Biochemist: The target is a DUF1828 domain-containing protein from Lactobacillus.

Target sequence: MFDNSLFDVLSSSWNNWKDDDIAIKPYEENEYIVLTNRVNGLNDGISFYLTLNDDGTYSLTDKILTSYLVDSQITNIRPLMNDLARMAAEYGVLIANQGAFVNNGIGLSNLNSAVQNFAELLDNVVDYAQLNAR

Starting binder: SKEAFEKLIEKFKEYQKADAKLDKAIKKLKGKKDMKKVHKEFRKYLKALKELFEAFEEYLEALANQ

The two are predicted to dock like this:
């Protein structure tokens, strides 16, 4: 005999994120953590944050973590910022104050691809920094 | 198929435990060391979820062969 919570898990997992090993979990009010099975060149699992905006669009941000890790563990990030901004722009992503990567105004129909692209960008940022470390 | 159903229920309980541990790790998240813990629990969560779906597929196969 199945209970309703088992059917809920099977139904929701079948329709959401199953092919990419991604989970979106509540973190704070109107904010979710996006967990990916992707690992960057520092052997850190790639994760970031999702906000549902008042206008019904979504935003993604790493809350500066990627820039912090580059600067603290790889190389001074400041000389790389113009290159990183160009890389981010190819994904529709901005680098905001203090180095946060941000993608704003994402519609629901684009959310899955935006999440995948954001994870790829953060991975590439670390790779780029490692190639340009002194 | 009773055995397959019982295994499915067992894997669901394992999934629920992994999900609860992941949620607990997320609520404690403050810094990089906590993030490593979150990803450790996430990998266990993914394993439990995969095993649940495998058990579900086995159950469906058992029903189809009756």
């Amino acid at each position: 005999m199945f209970d309703n919570s088992l059917f809920d898990v099977l139904s929701s997992s079948w329709n959401n994120w199953k092919d990419d090993d991604i989970a979106i979990k509540p973190y704070e009010e109107n904010e979710y953590i996006v967990l990916t099975n992707r690992v960057n060149g520092l052997n850190d699992g790639i994760s970031f944050y999702l906000t549902l905006n008042d206008d019904g669009t979504y935003s993604l941000t790493d809350k500066i973590l990627t820039s912090y890790l580059v600067d603290s563990q790889i190389t001074n990030i400041r000389p790389l910022m113009n290159d990183l901004a160009r890389m981010a722009a190819e994904y529709g992503v901005l680098i905001a104050n203090q180095g946060a990567f941000v993608n704003n105004g994402i519609g629901l129909s684009n959310l899955n691809s935006a999440v995948q692209n954001f994870a790829e960008l953060l991975d590439n940022v670390v790779d780029y920094a490692q190639l340009n470390a002194r | 198929s009773k055995e397959a159903f019982e295994k499915l229920i067992e894997k669901f309980k394992e999934y629920q435990k992994a999900d609860a541990k992941l949620d607990k790790a997320i609520k404690k998240l403050k810094g990089k060391k906590d993030m490593k813990k979150v990803h450790k629990e996430f990998r266990k969560y993914l394993k439990a979820l995969k095993e649940l779906f495998e058990a579900f597929e086995e159950y469906l196969e058992a029903l189809a062969n009756q």

Structural biologist: Every structure and effect on binding here is predicted by a model, with nothing measured.

Biochemist: In the binder's second helix, H39 hydrogen-bonds to target S47 and the G45 backbone, while L46 touches target D21 and N37. What's the likely effect of H39M with L46R?

Structural biologist: Likely a large loss in binding. The mutant cannot be placed on the target with confidence. Losing histidine's hydrogen bonds or accommodating a long, charged arginine could be responsible.

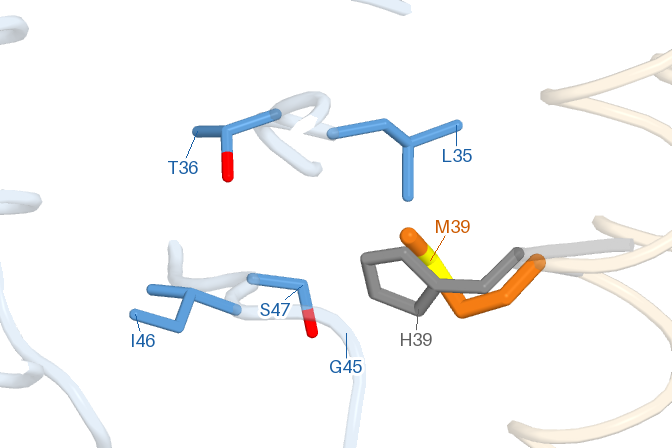
H39M near target G45, I46 and S47, with the old side chain gray, the new orange and target residues blue. The close-ups each come from a single predicted structure, whose polar contacts are dashed; the text goes by what most predictions agree on, which may be fewer bonds.

Biochemist: In that same helix, M35 touches target I33, and Y45 touches target K25. Does M35K with Y45W leave binding unchanged?

Structural biologist: No, predicted binding goes up, making this the current lead. K35 hydrogen-bonds to target S47, and W45 rests on target A23, although binder H39 loses its backbone bond. The new polar contact or the broader ring may help; I can't separate them.

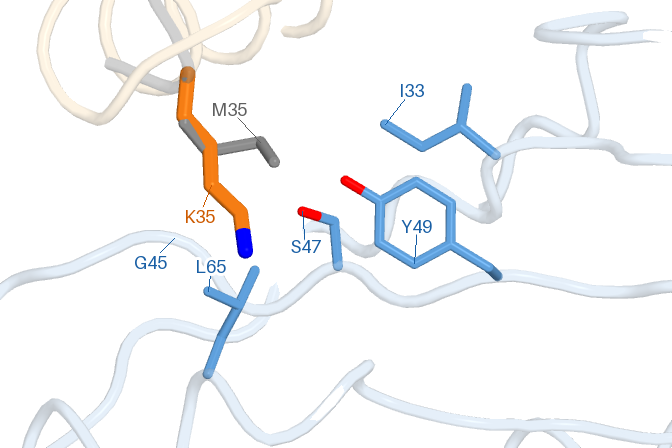
M35K beside target I33, S47 and Y49.

Biochemist: First-helix L8 touches target L6, and second-helix F56 touches target L10 and W14. Where does L8I with F56K land relative to the current lead?

Structural biologist: On par in the predictions, so neither swap stays. Neither new residue keeps a steady contact, but binder K30 now reaches target Y27 and E28, which may compensate.

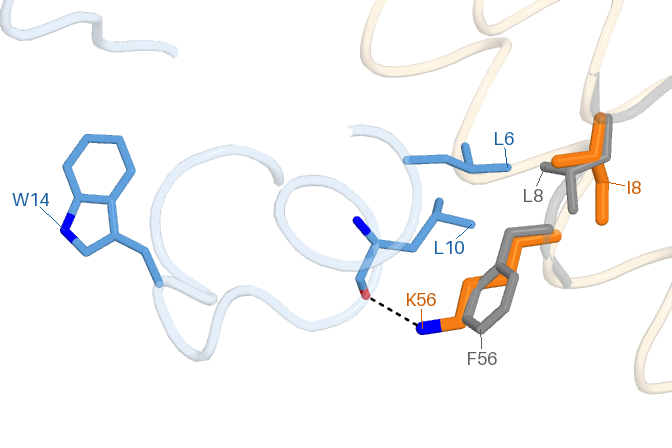
F56K and L8I with target L6, L10 and W14.

Biochemist: In the second helix, K32 grazes target Q73, and L49 touches target S13. Does K32W with L49V make the binder less effective?

Structural biologist: No, it's predicted to be about equally effective, and the current lead stands. W32 lies against target L65 and L69, and V49 meets target W17. These hydrophobic pairings look suitable but bring no clear net benefit.

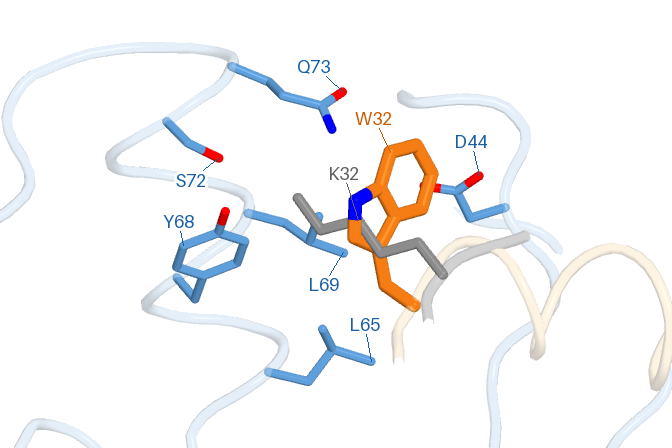
K32W near target L65, L69 and Q73.

Biochemist: First-helix I26 sits against target K25, Y27 and I33, and second-helix L52 against target L6 and L10. Give me a call on I26H with L52M: keep, cut, or indifferent?

Structural biologist: Cut; predicted binding worsens sharply, and no reliable bound arrangement emerges. Polar histidine may suit that largely greasy patch poorly, though the methionine could also contribute.

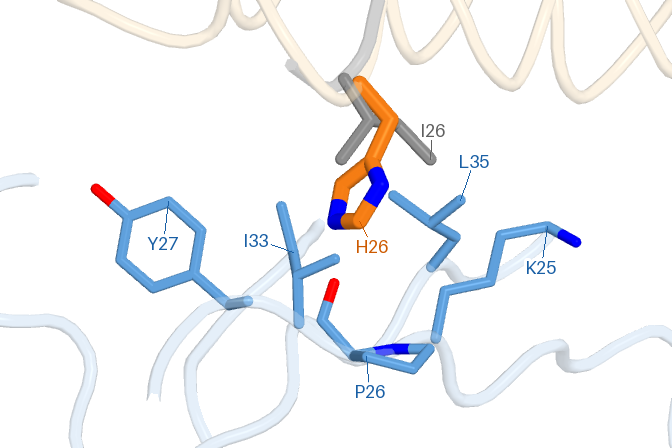
I26H among target K25, Y27 and I33.

Biochemist: D23, in the first helix, forms a salt bridge with target K25. What should D23N do?

Structural biologist: Likely no real change, so D23 stays. Asparagine hydrogen-bonds to the same lysine, suggesting that a neutral polar partner is enough here.

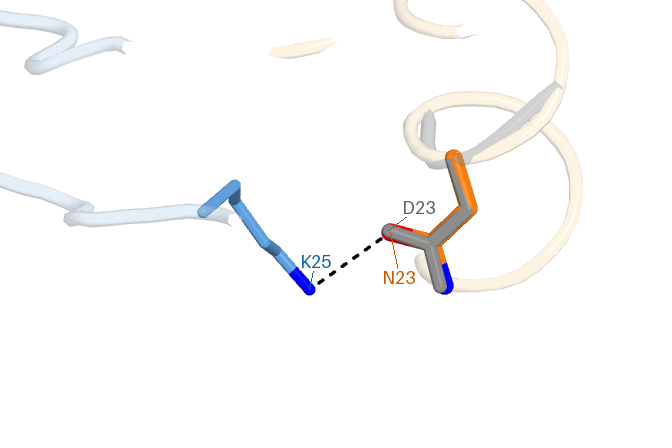
D23N facing target K25.

Biochemist: Back to the binder's F56, against target L10 and W14. Is binding the same with F56Y?

Structural biologist: No, modelled binding rises, and this becomes the current lead. Y56 keeps L10 and trades W14 for target F2, which binder F5 and L8 also engage. The ring may help settle the target's N-terminal end; no hydrogen bond to the target appears for the added hydroxyl.

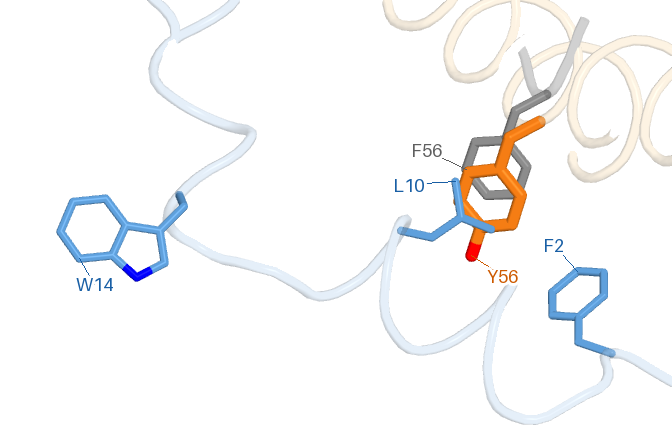
F56Y with target F2, L10 and W14.

Biochemist: First-helix F12 touches target S5 and L6. Where does F12L land?

Structural biologist: Below the current lead in predicted binding, so it's dropped. Leucine keeps only L6, and binder F5 and L8 lose target F2. In this setting, the smaller side chain may loosen the surrounding packing.

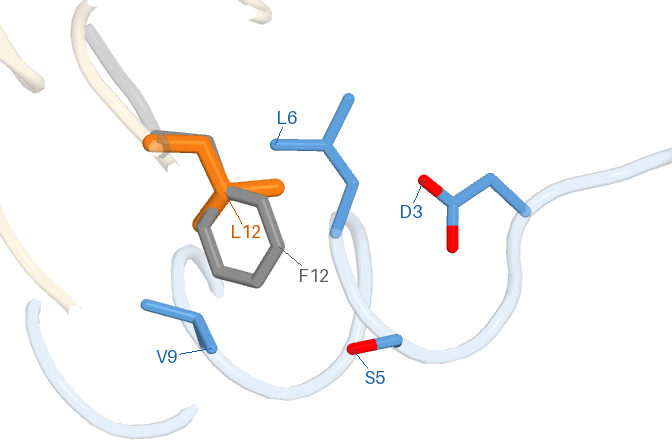
F12L near target S5, L6 and V9.

Biochemist: First-helix I9 only brushes target L6, while second-helix L52 rests against it. Do I9Y and L52R weaken the binder?

Structural biologist: Yes, greatly, by prediction. Neither new residue holds a steady contact, the binder shifts, and its L8 loses target F2 and L6. A charge in this hydrophobic patch is a plausible cause, but tyrosine's bulk could matter too.

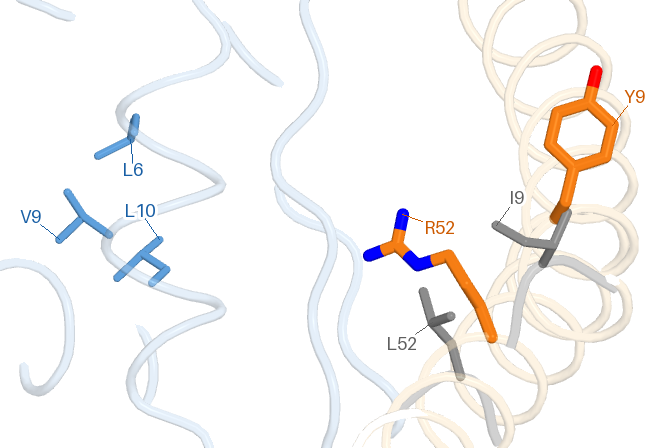
L52R and I9Y with target L6, V9 and L10.

Biochemist: First-helix D19 also forms a salt bridge with target K25. What's your call on D19E?

Structural biologist: Cut; computed binding worsens. The salt bridge survives, but binder L22 loses K25, and binder L46 and L49 lose target K18. Glutamate's extra length may disturb how the helices sit, even with the charge preserved.

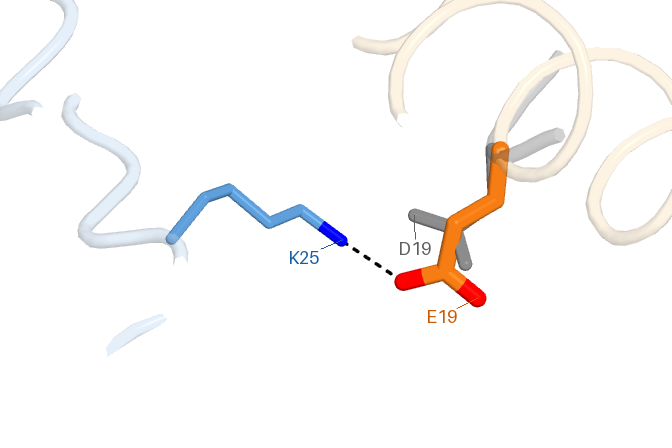
D19E facing target K25.

Biochemist: Second-helix L46 now touches target K18 and D21. What's the likely effect of L46Y?

Structural biologist: Likely a large loss in binding. Tyrosine hydrogen-bonds to D21 but gives up K18, and binder L49 loses target N15 and K18. The bigger ring probably disrupts more packing than its hydrogen bond repays.

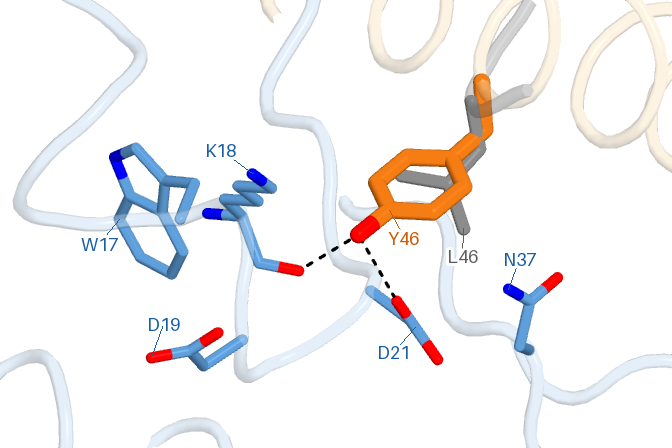
L46Y near target K18, D21 and N37.

Biochemist: In the first helix, Y15 touches target V9, and I26 still meets target K25, Y27 and I33. Does Y15K with I26L leave binding unchanged?

Structural biologist: No, predicted binding falls steeply. K15 finds no steady partner, L26 misses Y27, and binder D19 loses its salt bridge. Both the ring and isoleucine's particular branching may matter, but neither swap is isolated.

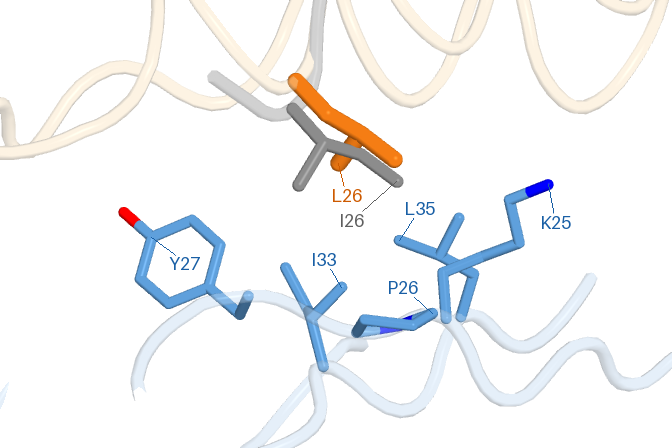
I26L among target K25, Y27 and I33.

Biochemist: Binder F12 touches target S5 and L6, while binder H39 lies along target G45, I46 and S47, hydrogen-bonding to the serine. Where does F12L paired with H39F land?

Structural biologist: Above the current lead in the predictions, so it takes over. F39 covers the same stretch and adds target L35, while L12 keeps L6. Binder Q16 gains a hydrogen bond to target S5, and binder K35 switches to the G45 backbone. Since F12L alone was unfavorable, I infer that the more hydrophobic ring at 39 helps, alone or through the combination.

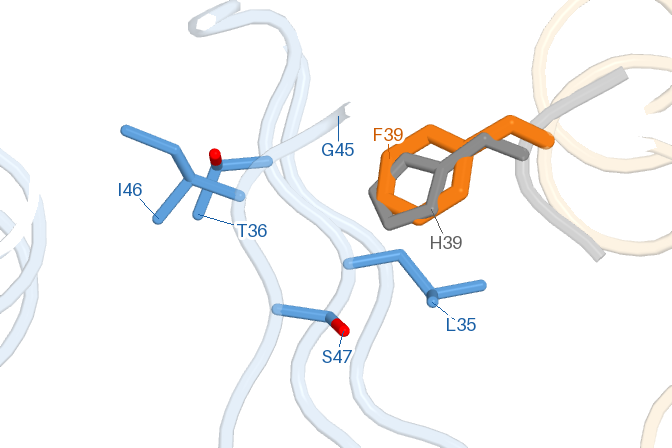
H39F against target L35, G45, I46 and S47.

Biochemist: The binder's loop residue L29 skims target Y27, I33 and Y49, and F39 covers target L35 and G45 through S47. Is the binder less effective with L29M and F39Q?

Structural biologist: Yes, it's predicted to be far less effective. M29 touches Y27, but Q39 keeps only G45, and the binder shifts. Flexible, polar glutamine probably replaces the ring poorly, though L29M may share the blame.

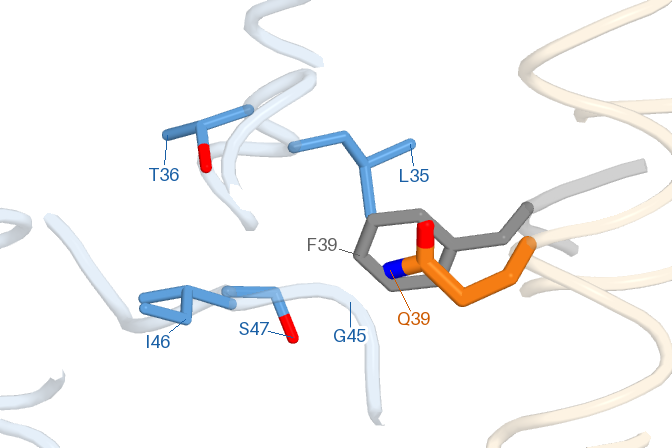
F39Q with target L35, G45, I46 and S47.

Biochemist: Binder L12 touches target L6. Keep, cut, or indifferent on the reversal, L12F?

Structural biologist: Cut; predicted binding worsens. Phenylalanine reaches target S5, L6 and V9, but binder Q16 loses its bond to S5, perhaps through crowding. Leucine is thus favored alongside F39 and phenylalanine alongside H39. The contacts don't fully explain that dependence.

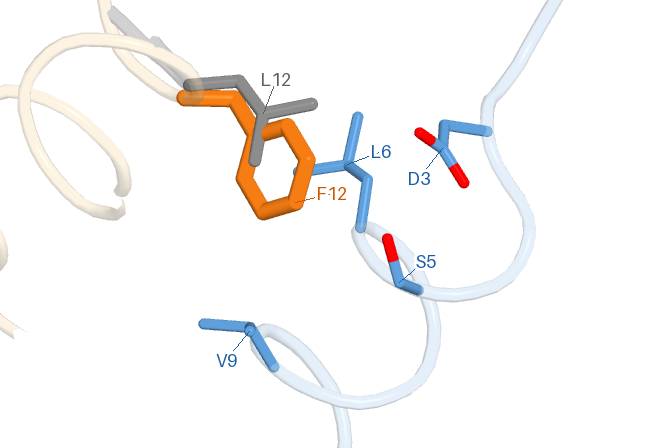
L12F near target S5, L6 and V9.

Biochemist: Second-helix K50 touches target K18 and forms a salt bridge with target D21, while F39 covers L35 and G45 through S47. What should F39H with K50R do?

Structural biologist: Likely a large drop in binding. Histidine hydrogen-bonds to G45 and S47 but loses L35; arginine keeps the salt bridge but loses K18. Hydrophobic coverage may be worth more than those bonds, although the swaps come together.

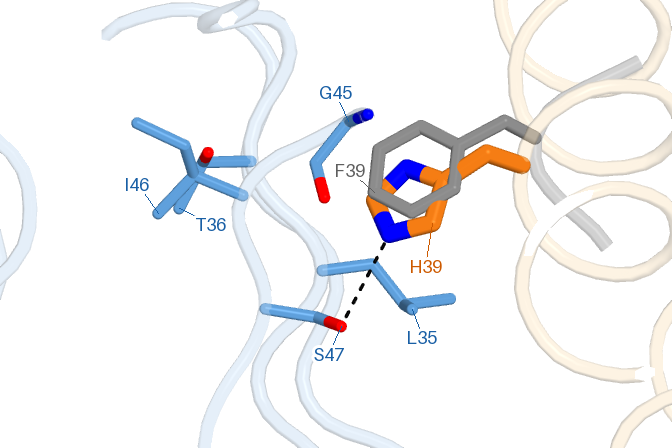
F39H beside target L35, G45 and S47.

Biochemist: Near the binder's ends, F5 touches target M1 and F2, and Y56 touches target L10. Does binding hold steady with F5M and Y56T?

Structural biologist: No, modelled binding goes down sharply. M5 hardly reaches F2, though T56 retains L10. Removing both rings probably leaves this hydrophobic region poorly covered.

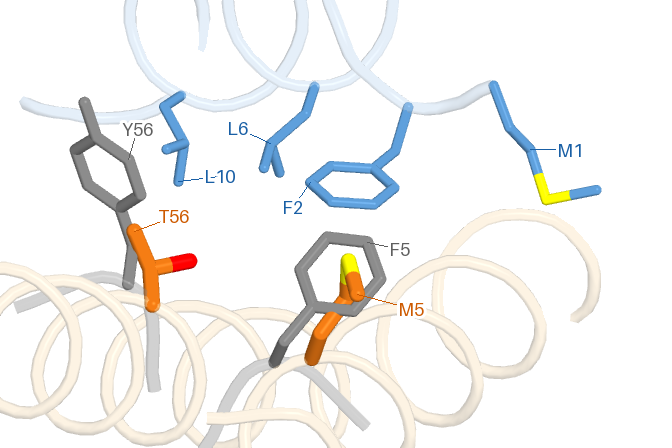
F5M and Y56T with target M1, F2 and L10.

Biochemist: In the first helix, L8 touches target L6, and I9 has no steady partner. Where does L8F with I9S land?

Structural biologist: Below the current lead, as computed. F8 keeps L6 and S9 makes no lasting contact, while binder F5 loses target F2 and binder Q16 loses target S5. Extra bulk at 8 or serine's weaker helix preference could unsettle this end.

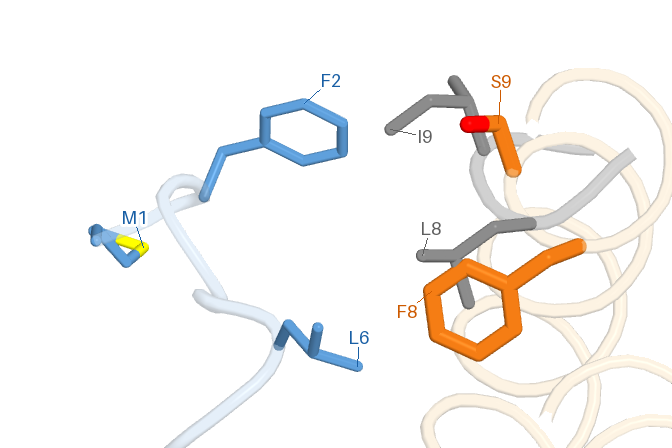
L8F and I9S near target M1, F2 and L6.

Biochemist: Binder K35 hydrogen-bonds to the target's G45 backbone, beside F39 on L35 and G45 through S47. Does reverting both, K35M and F39H, weaken the binder?

Structural biologist: Yes, it's predicted to be much weaker. M35 returns to target I33, and H39 regains its hydrogen bonds but loses L35. That again suggests phenylalanine suits this site, though lysine's lost bond may also count.

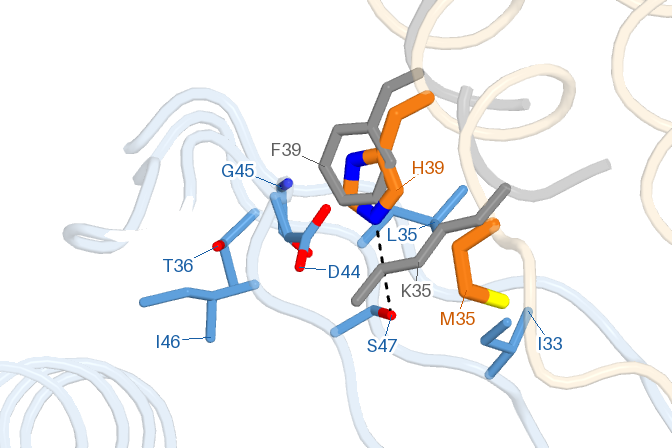
F39H and K35M near target I33, L35, G45 and S47.

Biochemist: Which design comes out best overall?

Structural biologist: The current lead, carrying F12L, M35K, H39F, Y45W and F56Y. It ranks far above the start in predicted binding, with a confidently modelled interface.

Final binder: SKEAFEKLIEKLKEYQKADAKLDKAIKKLKGKKDKKKVFKEFRKWLKALKELFEAYEEYLEALANQ

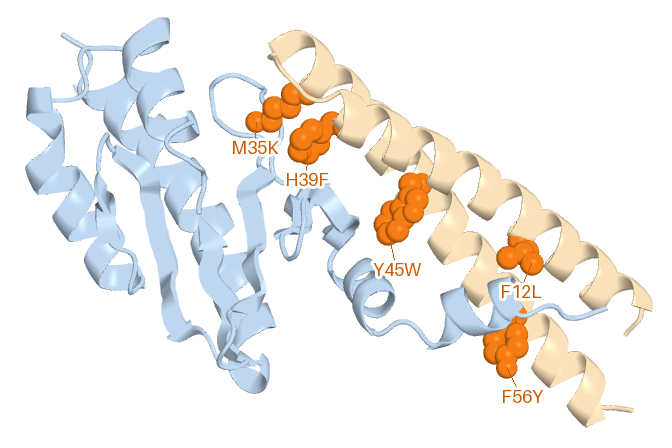
The final complex, with the target pale blue, the binder pale orange and side chains that differ from the start as orange spheres.

Biochemist: So what does this target want from a binder?

Structural biologist: The predictions favor hydrophobic coverage of two regions. On the target's strands and adjoining loop, binder F39 covers L35 and G45 through S47, supported by I26, V38, F42 and W45. On the target's N-terminal stretch, from M1 to L10, they favor rings at binder 5, 15 and 56, with leucines at 8 and 52, and at 12 when F39 is present. Several of these preferences rest on paired swaps, and V38 and F42 on contacts alone.

Around that packing, they favor a short acid at binder 19 and an acid or amide at 23 for target K25, lysine at 35 for the G45 backbone, lysine at 50 for D21, and leucine at 46 against K18. They argue against lengthening 19, putting tyrosine at 46, and probably against making 26, 39 or 52 polar. An added hydrogen bond seems a poor trade when it costs the packing around it.